Nanobody variants against a hemerythrin domain protein

The target is Hemerythrin HHE cation binding domain-containing protein.

Target sequence: MTASTLEMALAFEHIRIRELADPAQQPGAARPDRRHQTDWFYAIAAQHLAAAEDVLLPHVRRLPGGPELVARYVGNAKELERSLRFLKARQYGDSRVQHLQPGRVWQEIGRLLAEHEDLEAEYSRMIGEELGSDDVSALTEKLLSAEEVAPTRAHPYSPHTGTAGRLAHRMWRLADTAWDSAEGRVVPTKYHVHPKRDSALSHYLRGTPMPDEVPDEMPDRPSWE

Starting nanobody, numbered sequentially along its chain: EVQLVESGGGVVQPGGSLRLSCAASGFTFSSYNMYWYRQAAGIERELIASIFKHDITLYVDSVKGRFTISRDNSENTMYLQMNSLRAEDTGLYYCAAAKFVYIRILLGEDIDYWGQGTLVTVSS

Predicted complex (target, then binder):
Amino acid sequence: MTASTLEMALAFEHIRIRELADPAQQPGAARPDRRHQTDWFYAIAAQHLAAAEDVLLPHVRRLPGGPELVARYVGNAKELERSLRFLKARQYGDSRVQHLQPGRVWQEIGRLLAEHEDLEAEYSRMIGEELGSDDVSALTEKLLSAEEVAPTRAHPYSPHTGTAGRLAHRMWRLADTAWDSAEGRVVPTKYHVHPKRDSALSHYLRGTPMPDEVPDEMPDRPSWE
Amino acid sequence: EVQLVESGGGVVQPGGSLRLSCAASGFTFSSYNMYWYRQAAGIERELIASIFKHDITLYVDSVKGRFTISRDNSENTMYLQMNSLRAEDTGLYYCAAAKFVYIRILLGEDIDYWGQGTLVTVSS
């Protein structure tokens, strides 16, 4: 075996994340599919970070220099999560963040994603050297499964590591699912698009205008196709 | 009707070369991400090369430097140039297409369309 399954999975995930980001960086066109692609980018990035923290960071901590590497990873992840929250809040007209230049927010996300990719490339190679190929494959499957059920929103001020981090991620998964449903947010999942909820309560709670109801470009392939 | 039709498989000696083609019809080729999978006897189908709709490519390390994936959107065709072939490259080669990138594509899941496969045999 010439390359670890984990290294491939992370490289593929980074391509996935970058592909979702590109149309969201275009100047302010009001296309519904562009807005939904930004939501997908945010959800996929948030889910990847939470899943990697739950599944991969315990192994990273055991590497040479592991605690320092975990600290760098988590620090970068928190900065990225804050930038994602600013992007979403600005997109929905939150007056507290309207002073942020959209180009500056996207530039910062790009920088933080590049650092994230470098950190994951470094530690996934090291994990692949430490573990046997069957163990790396099992870890990769665990990562893939964890991404499907990870929180869909950024939570930069919650615990990110250890038992507290895993518990926080479980709690946020439930809360995020409820909020996504209330907002009518479309989040890619294996089987389901979250039902769109046309709810004035959602607007009242967020202090934002009603969302655009135009159907998005969703992957509509059932798993049994 | 969507079709993905592979061609170019055959028998070749170790160190030889083959070029596989995947002709696509029935969908907007330029808006899809395209993949090559390989299945050796008794083994699960594995992703070996990807070309995304913006021409970014990704390879497993076992084929990197030996295989080159490419696409021609004007001909609705994807290619796999295979050089320095080894006995372990023997298997069925499938092309696949998916509109969106999902991580489980690494496992052969969440693919929109599959080809029928073309056999490559590298005899020692």
């Amino acid at each position: 075996m010439t390359a670890s399954t984990l290294e491939m999975a992370l490289a593929f995930e980074h391509i996935r994340i970058r592909e979702l980001a590109d149309p969201a960086q275009q100047p302010g066109a009001a296309r519904p599919d562009r807005r939904h692609q930004t939501d997908w980018f945010y959800a996929i990035a948030a889910q990847h970070l939470a899943a990697a923290e739950d599944v991969l960071l315990p192994h990273v901590r055991r590497l040479p220099g592991g605690p320092e590497l975990v600290a760098r990873y988590v620090g970068n992840a928190k900065e990225l999560e804050r930038s994602l929250r600013f992007l979403k809040a600005r997109q929905y007209g939150d007056s507290r963040v309207q002073h942020l230049q959209p180009g500056r927010v996207w530039q910062e996300i790009g920088r933080l994603l590049a650092e994230h990719e470098d950190l994951e490339a470094e530690y996934s190679r090291m994990i692949g050297e430490e573990l046997g190929s069957d163990d790396v494959s099992a870890l990769t499957e665990k990562l893939l499964s964890a991404e499907e059920v990870a929180p869909t929103r950024a939570h930069p001020y919650s615990p990110h590591t250890g038992t507290a981090g895993r518990l926080a991620h479980r709690m946020w998964r439930l809360a995020d699912t409820a909020w996504d449903s209330a907002e009518g947010r479309v989040v890619p999942t294996k089987y389901h698009v979250h039902p769109k909820r046309d709810s004035a309560l959602s607007h009242y709670l967020r202090g934002t205008p009603m969302p655009d109801e135009v159907p998005d470009e969703m992957p509509d392939r059932p798993s049994w196709e | 009707e969507v079709q993905l039709v592979e061609s170019g498989g055959g028998v070749v000696q170790p160190g030889g070369s083959l070029r596989l083609s995947c002709a696509a019809s029935g969908f907007t080729f330029s808006s899809y991400n395209m993949y090559w999978y390989r299945q050796a006897a008794g083994i699960e189908r594995e992703l070996i090369a990807s070309i995304f709709k913006h021409d970014i490519t990704l390879y497993v390390d076992s084929v990197k430097g030996r295989f080159t994936i490419s696409r021609d959107n004007s001909e609705n065709t994807m290619y796999l140039q295979m050089n320095s072939l080894r006995a372990e490259d023997t298997g069925l080669y499938y092309c696949a297409a998916a509109k969106f990138v999902y991580i489980r594509i690494l496992l052969g899941e969440d693919i929109d369309y599959w080809g029928q496969g073309t056999l490559v045999t590298v005899s020692s």

All structures and binding outcomes here are computed, with no experimental measurement behind them.

Candidate 1. What does p.Val101Asp do to binding?

Result: Predicted binding is greatly reduced. Val101, in the binder's CDR3, rests against target Phe12 and Arg16 and forms a backbone hydrogen bond with Arg16. With aspartate, the binder cannot be placed reliably. Despite the nearby arginine, putting a charge into this packed spot probably costs too much. The starting design remains the incumbent, the best so far.

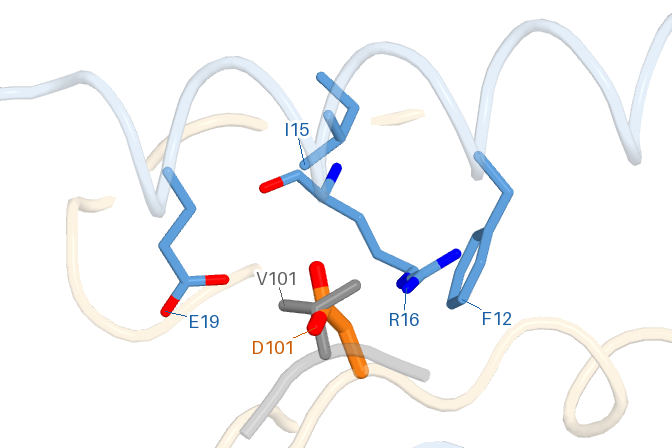
The p.Val101Asp swap beside target Phe12 and Arg16, with the old side chain gray, the new one orange and target residues blue. Each close-up shows one of several predicted models, with close polar atoms joined by dashes; the text follows the consensus of the predictions, so the two can differ.

Candidate 2. Is p.Phe52Trp with p.Ile103Tyr a good or bad idea for binding?

Result: A bad idea; predicted binding drops sharply. In the incumbent, CDR2's Phe52 lies against target Phe12 and Ile15, while CDR3's Ile103 meets target Glu13 and Leu144. The candidate has no dependable pose. Both swaps add bulk, so crowding is plausible, but neither can be blamed individually. Both are dropped.

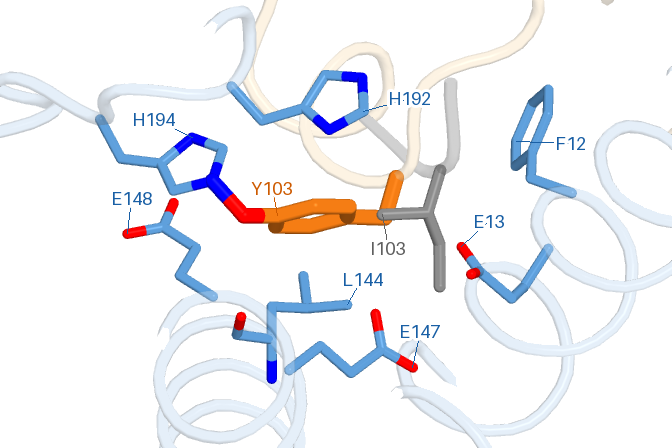
The p.Ile103Tyr swap near target Phe12, Glu13 and Leu144.

Candidate 3. Will p.Phe52Tyr bind the target worse?

Result: Yes, far worse in the prediction. Tyrosine adds only a hydroxyl to the ring that meets target Phe12 and Ile15, yet no convincing complex forms. This nonpolar patch may lack the room or the hydrogen-bond partner that a hydroxyl needs. The binder keeps Phe52.

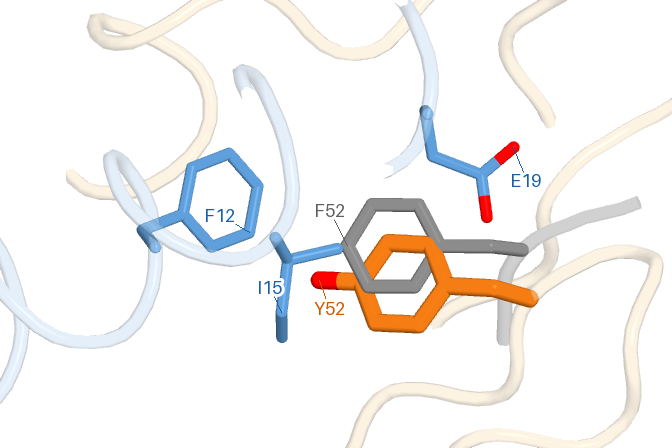
The p.Phe52Tyr swap with target Phe12, Ile15 and Glu19.

Candidate 4. How does p.Asn33Lys affect binding?

Result: Predicted binding is essentially unaltered. In CDR1, the asparagine's hydrogen bond to target Glu19 becomes a lysine salt bridge. The pose shifts, binder Lys53 trades its own salt bridge with Glu19 for a backbone hydrogen bond, and binder Ile103 reaches target Tyr191. One lysine seems simply to take over from the other. The incumbent stays.

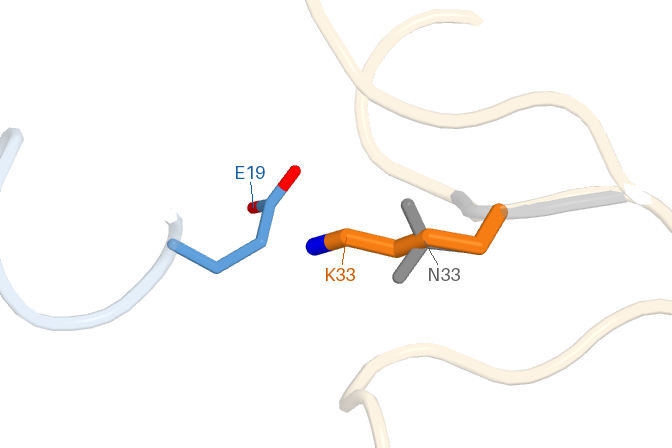
The p.Asn33Lys swap beside target Glu19, with the old binder laid onto the new pose.

Candidate 5. Good idea or bad idea for binding: p.Phe100Tyr?

Result: Neither, really. Modelled binding holds steady. The CDR3 ring loses its contact with target Trp40 and finds no lasting replacement, while binder Tyr102 settles against target Lys190. The gain may offset the loss. The swap is not kept.

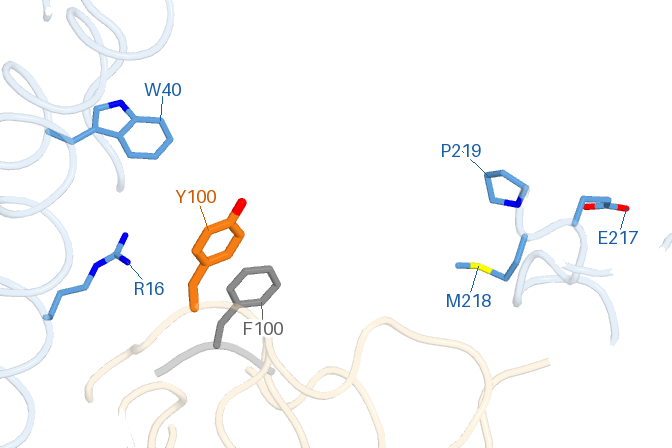
The p.Phe100Tyr swap near target Arg16 and Trp40.

Candidate 6. Is p.Phe52His going to weaken binding?

Result: Yes, binding is predicted to be worse. No trustworthy pose emerges. Histidine is aromatic but smaller and more polar than phenylalanine, so it probably covers target Phe12 and Ile15 less well. The incumbent stands.

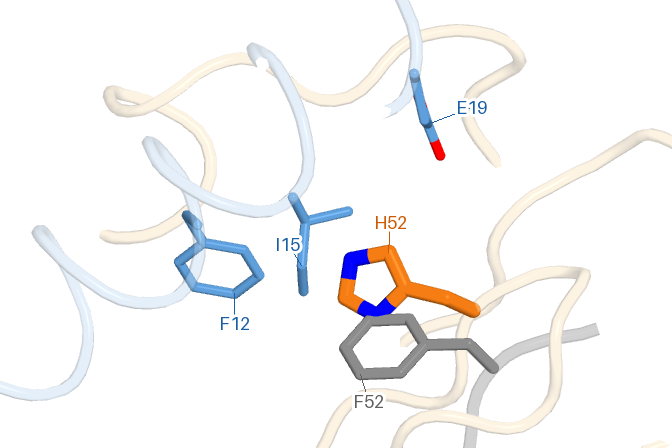
The p.Phe52His swap alongside target Phe12, Ile15 and Glu19.

Candidate 7. What is the binding consequence of p.Phe100Lys with p.Asp110Tyr?

Result: Computed binding is reduced. In the incumbent's CDR3, Phe100 leans on target Trp40 and Asp110 has no steady partner. The candidate's placement is uncertain. Putting a charge where a ring met tryptophan could explain the loss, but neither swap is tested alone. Neither is carried forward.

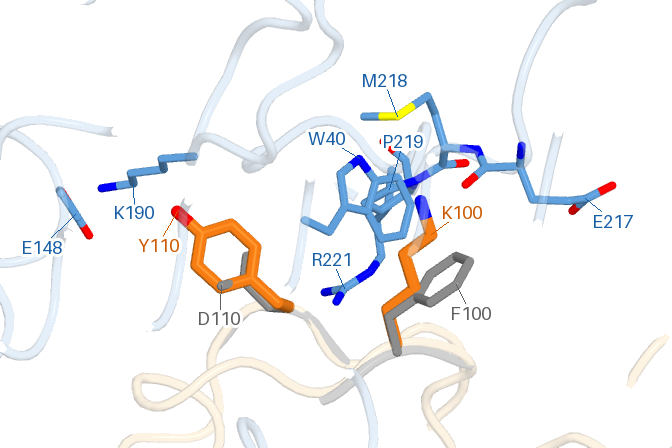
The p.Phe100Lys and p.Asp110Tyr swaps laid onto the earlier design's pose, with target Trp40, Glu148 and Lys190.

Candidate 8. Is p.Lys53His a good or bad idea?

Result: Neither; expected affinity stays about level. This CDR2 position gives up its packing and salt bridge with target Glu19 and meets target Pro27 instead. In the shifted pose, binder His54 hydrogen-bonds to Glu19, which may compensate. The incumbent keeps Lys53.

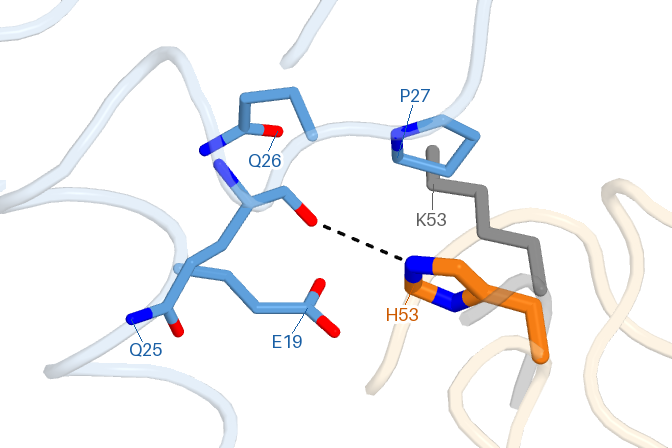
The p.Lys53His swap with target Glu19 and Pro27.

Candidate 9. Does p.Tyr35Trp bind the target worse?

Result: No, about equally in the prediction. Either ring at this CDR1 position sits against target Phe12. The larger one apparently fits, but it reaches no new partner, and the binder retains Tyr35.

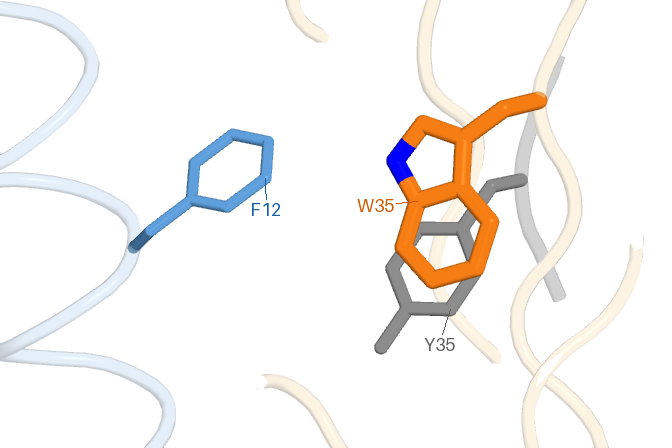
The p.Tyr35Trp swap next to target Phe12.

Candidate 10. What happens to binding with p.Tyr102Ser?

Result: Predicted binding is enhanced. The CDR3 tyrosine only grazes target Phe12 and Arg16. With serine, the pose adjusts and the position contacts target Tyr191. Removing a bulky, little-used ring may let the loop seat more comfortably. This candidate becomes the incumbent.

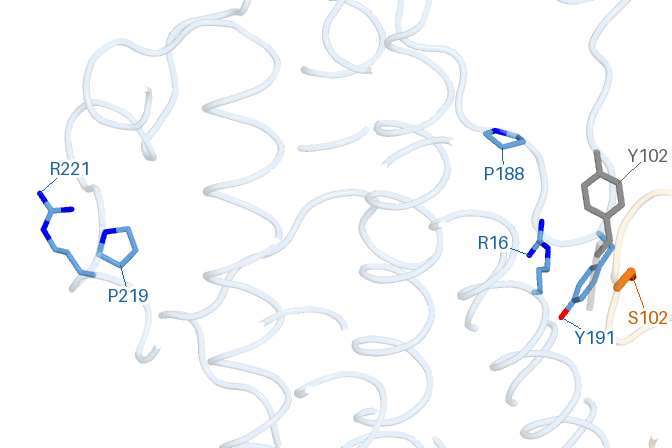
The p.Tyr102Ser swap near target Arg16 and Tyr191.

Candidate 11. Is pairing p.His54Arg with p.Leu107Phe a good or bad idea?

Result: A good idea; predicted affinity rises. In CDR2, His54 hardly reaches target Asp22, whereas the longer, positively charged arginine forms a salt bridge with it. In CDR3, Leu107 only brushes target Glu141, whereas phenylalanine presses against target Thr5 and Glu141. The pose also moves. Either swap or both could supply the gain, and both join Ser102 in the new incumbent.

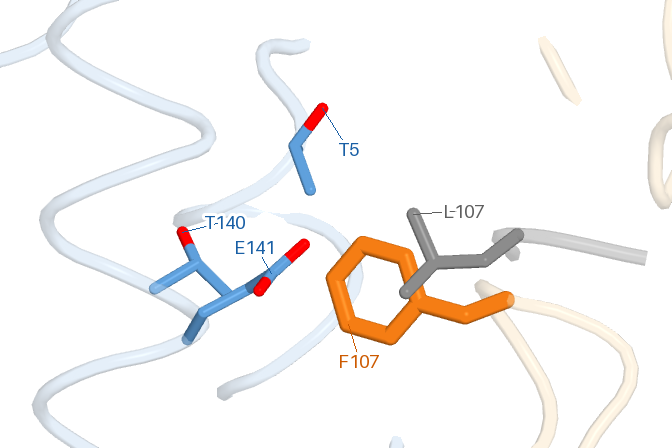
The p.Leu107Phe swap with target Thr5, Thr140 and Glu141.

Candidate 12. Will p.Asp112Thr make binding worse?

Result: No, modelled binding is about the same. CDR3's Asp112 has only a glancing contact with target His194, and threonine has no steady partner, suggesting that this position contributes little. The pose shifts, restoring a contact between binder Ser102 and target Tyr191 that has lapsed in the incumbent. The swap is set aside.

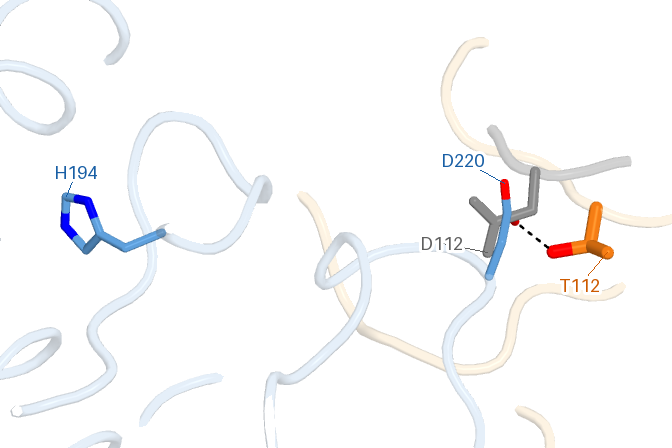
The p.Asp112Thr swap near target His194 and Asp220.

Candidate 13. How do p.Phe52Arg and p.Phe100Ile together affect binding?

Result: Predicted binding is greatly reduced. The binder loses the rings that meet target Phe12 and Ile15 at one site and Trp40 at the other, and no reliable pose remains. Earlier swaps at position 52 make the charged arginine a likely culprit, though this pair cannot prove it. The incumbent is unchanged.

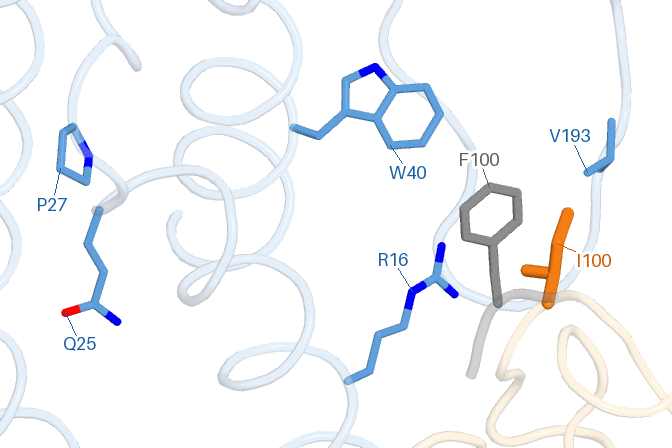
The p.Phe100Ile swap with target Arg16, Pro27 and Trp40.

Candidate 14. Good idea or bad idea: p.Phe52Lys?

Result: A bad idea; computed binding falls steeply. The binder finds no well-defined position on the target. A flexible, charged chain is probably a poor substitute for a flat, nonpolar ring against target Phe12 and Ile15. Phenylalanine stays.

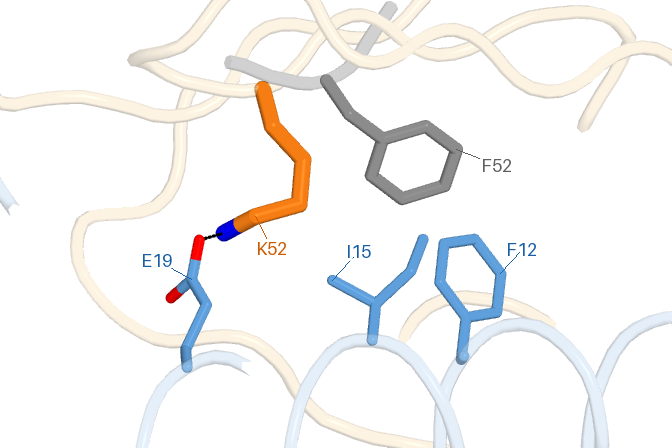
The p.Phe52Lys swap beside target Phe12, Ile15 and Glu19.

Candidate 15. Is p.Ile103Pro going to bind the target worse?

Result: No, it is predicted to bind better. Proline keeps the isoleucine's contacts with target Ala9, Glu13 and Leu144 and adds Phe12 and Arg16. As the pose shifts, binder Val101 reaches target Ile15, and binder Arg104 gains a salt bridge to target Glu141 and a hydrogen bond to Ser145. In exchange, binder Leu58 leaves target Met8 and binder Leu106 leaves target Phe12. Proline restricts the backbone and may hold CDR3 in a shape that suits these helices. The swap is kept.

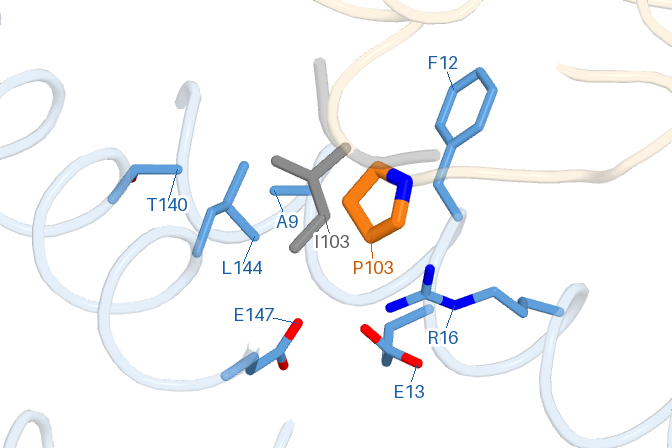
The p.Ile103Pro swap among target Ala9, Phe12, Glu13, Arg16 and Leu144.

Candidate 15 is the best overall, carrying p.His54Arg, p.Tyr102Ser, p.Ile103Pro and p.Leu107Phe. It is predicted to bind far better than the starting design, and its interface is modelled with confidence.

Final sequence: EVQLVESGGGVVQPGGSLRLSCAASGFTFSSYNMYWYRQAAGIERELIASIFKRDITLYVDSVKGRFTISRDNSENTMYLQMNSLRAEDTGLYYCAAAKFVSPRILFGEDIDYWGQGTLVTVSS

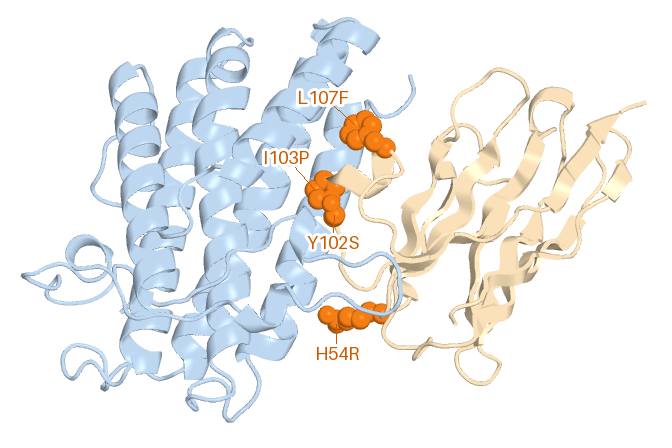
The whole final complex, with the target pale blue, the binder pale orange and side chains that differ from the start as orange spheres.

The predictions favor a binder that surrounds target Phe12 with nonpolar and aromatic side chains, here Tyr35, Leu47, Phe52, Leu58, Val101, Pro103 and Ile105. Position 52 does best with phenylalanine, while position 35 accepts tyrosine or tryptophan. Binder Leu106 and Phe107 extend the packing toward target Thr5, and binder Phe100 meets target Trp40, though tyrosine is tolerated there. CDR3 fares better with a small serine at 102 and a rigid proline at 103.

Around this core, the favored design pairs positive side chains with the target's acids: binder Lys53 with Glu19, Arg54 with Asp22, and Arg104 with Glu141 and Glu148. Histidine can stand in at 53, and the evidence for Arg54 and Phe107 supports them only as a pair. Above all, the predictions argue against polar or charged groups at binder position 52, even an added hydroxyl, and against aspartate in place of Val101.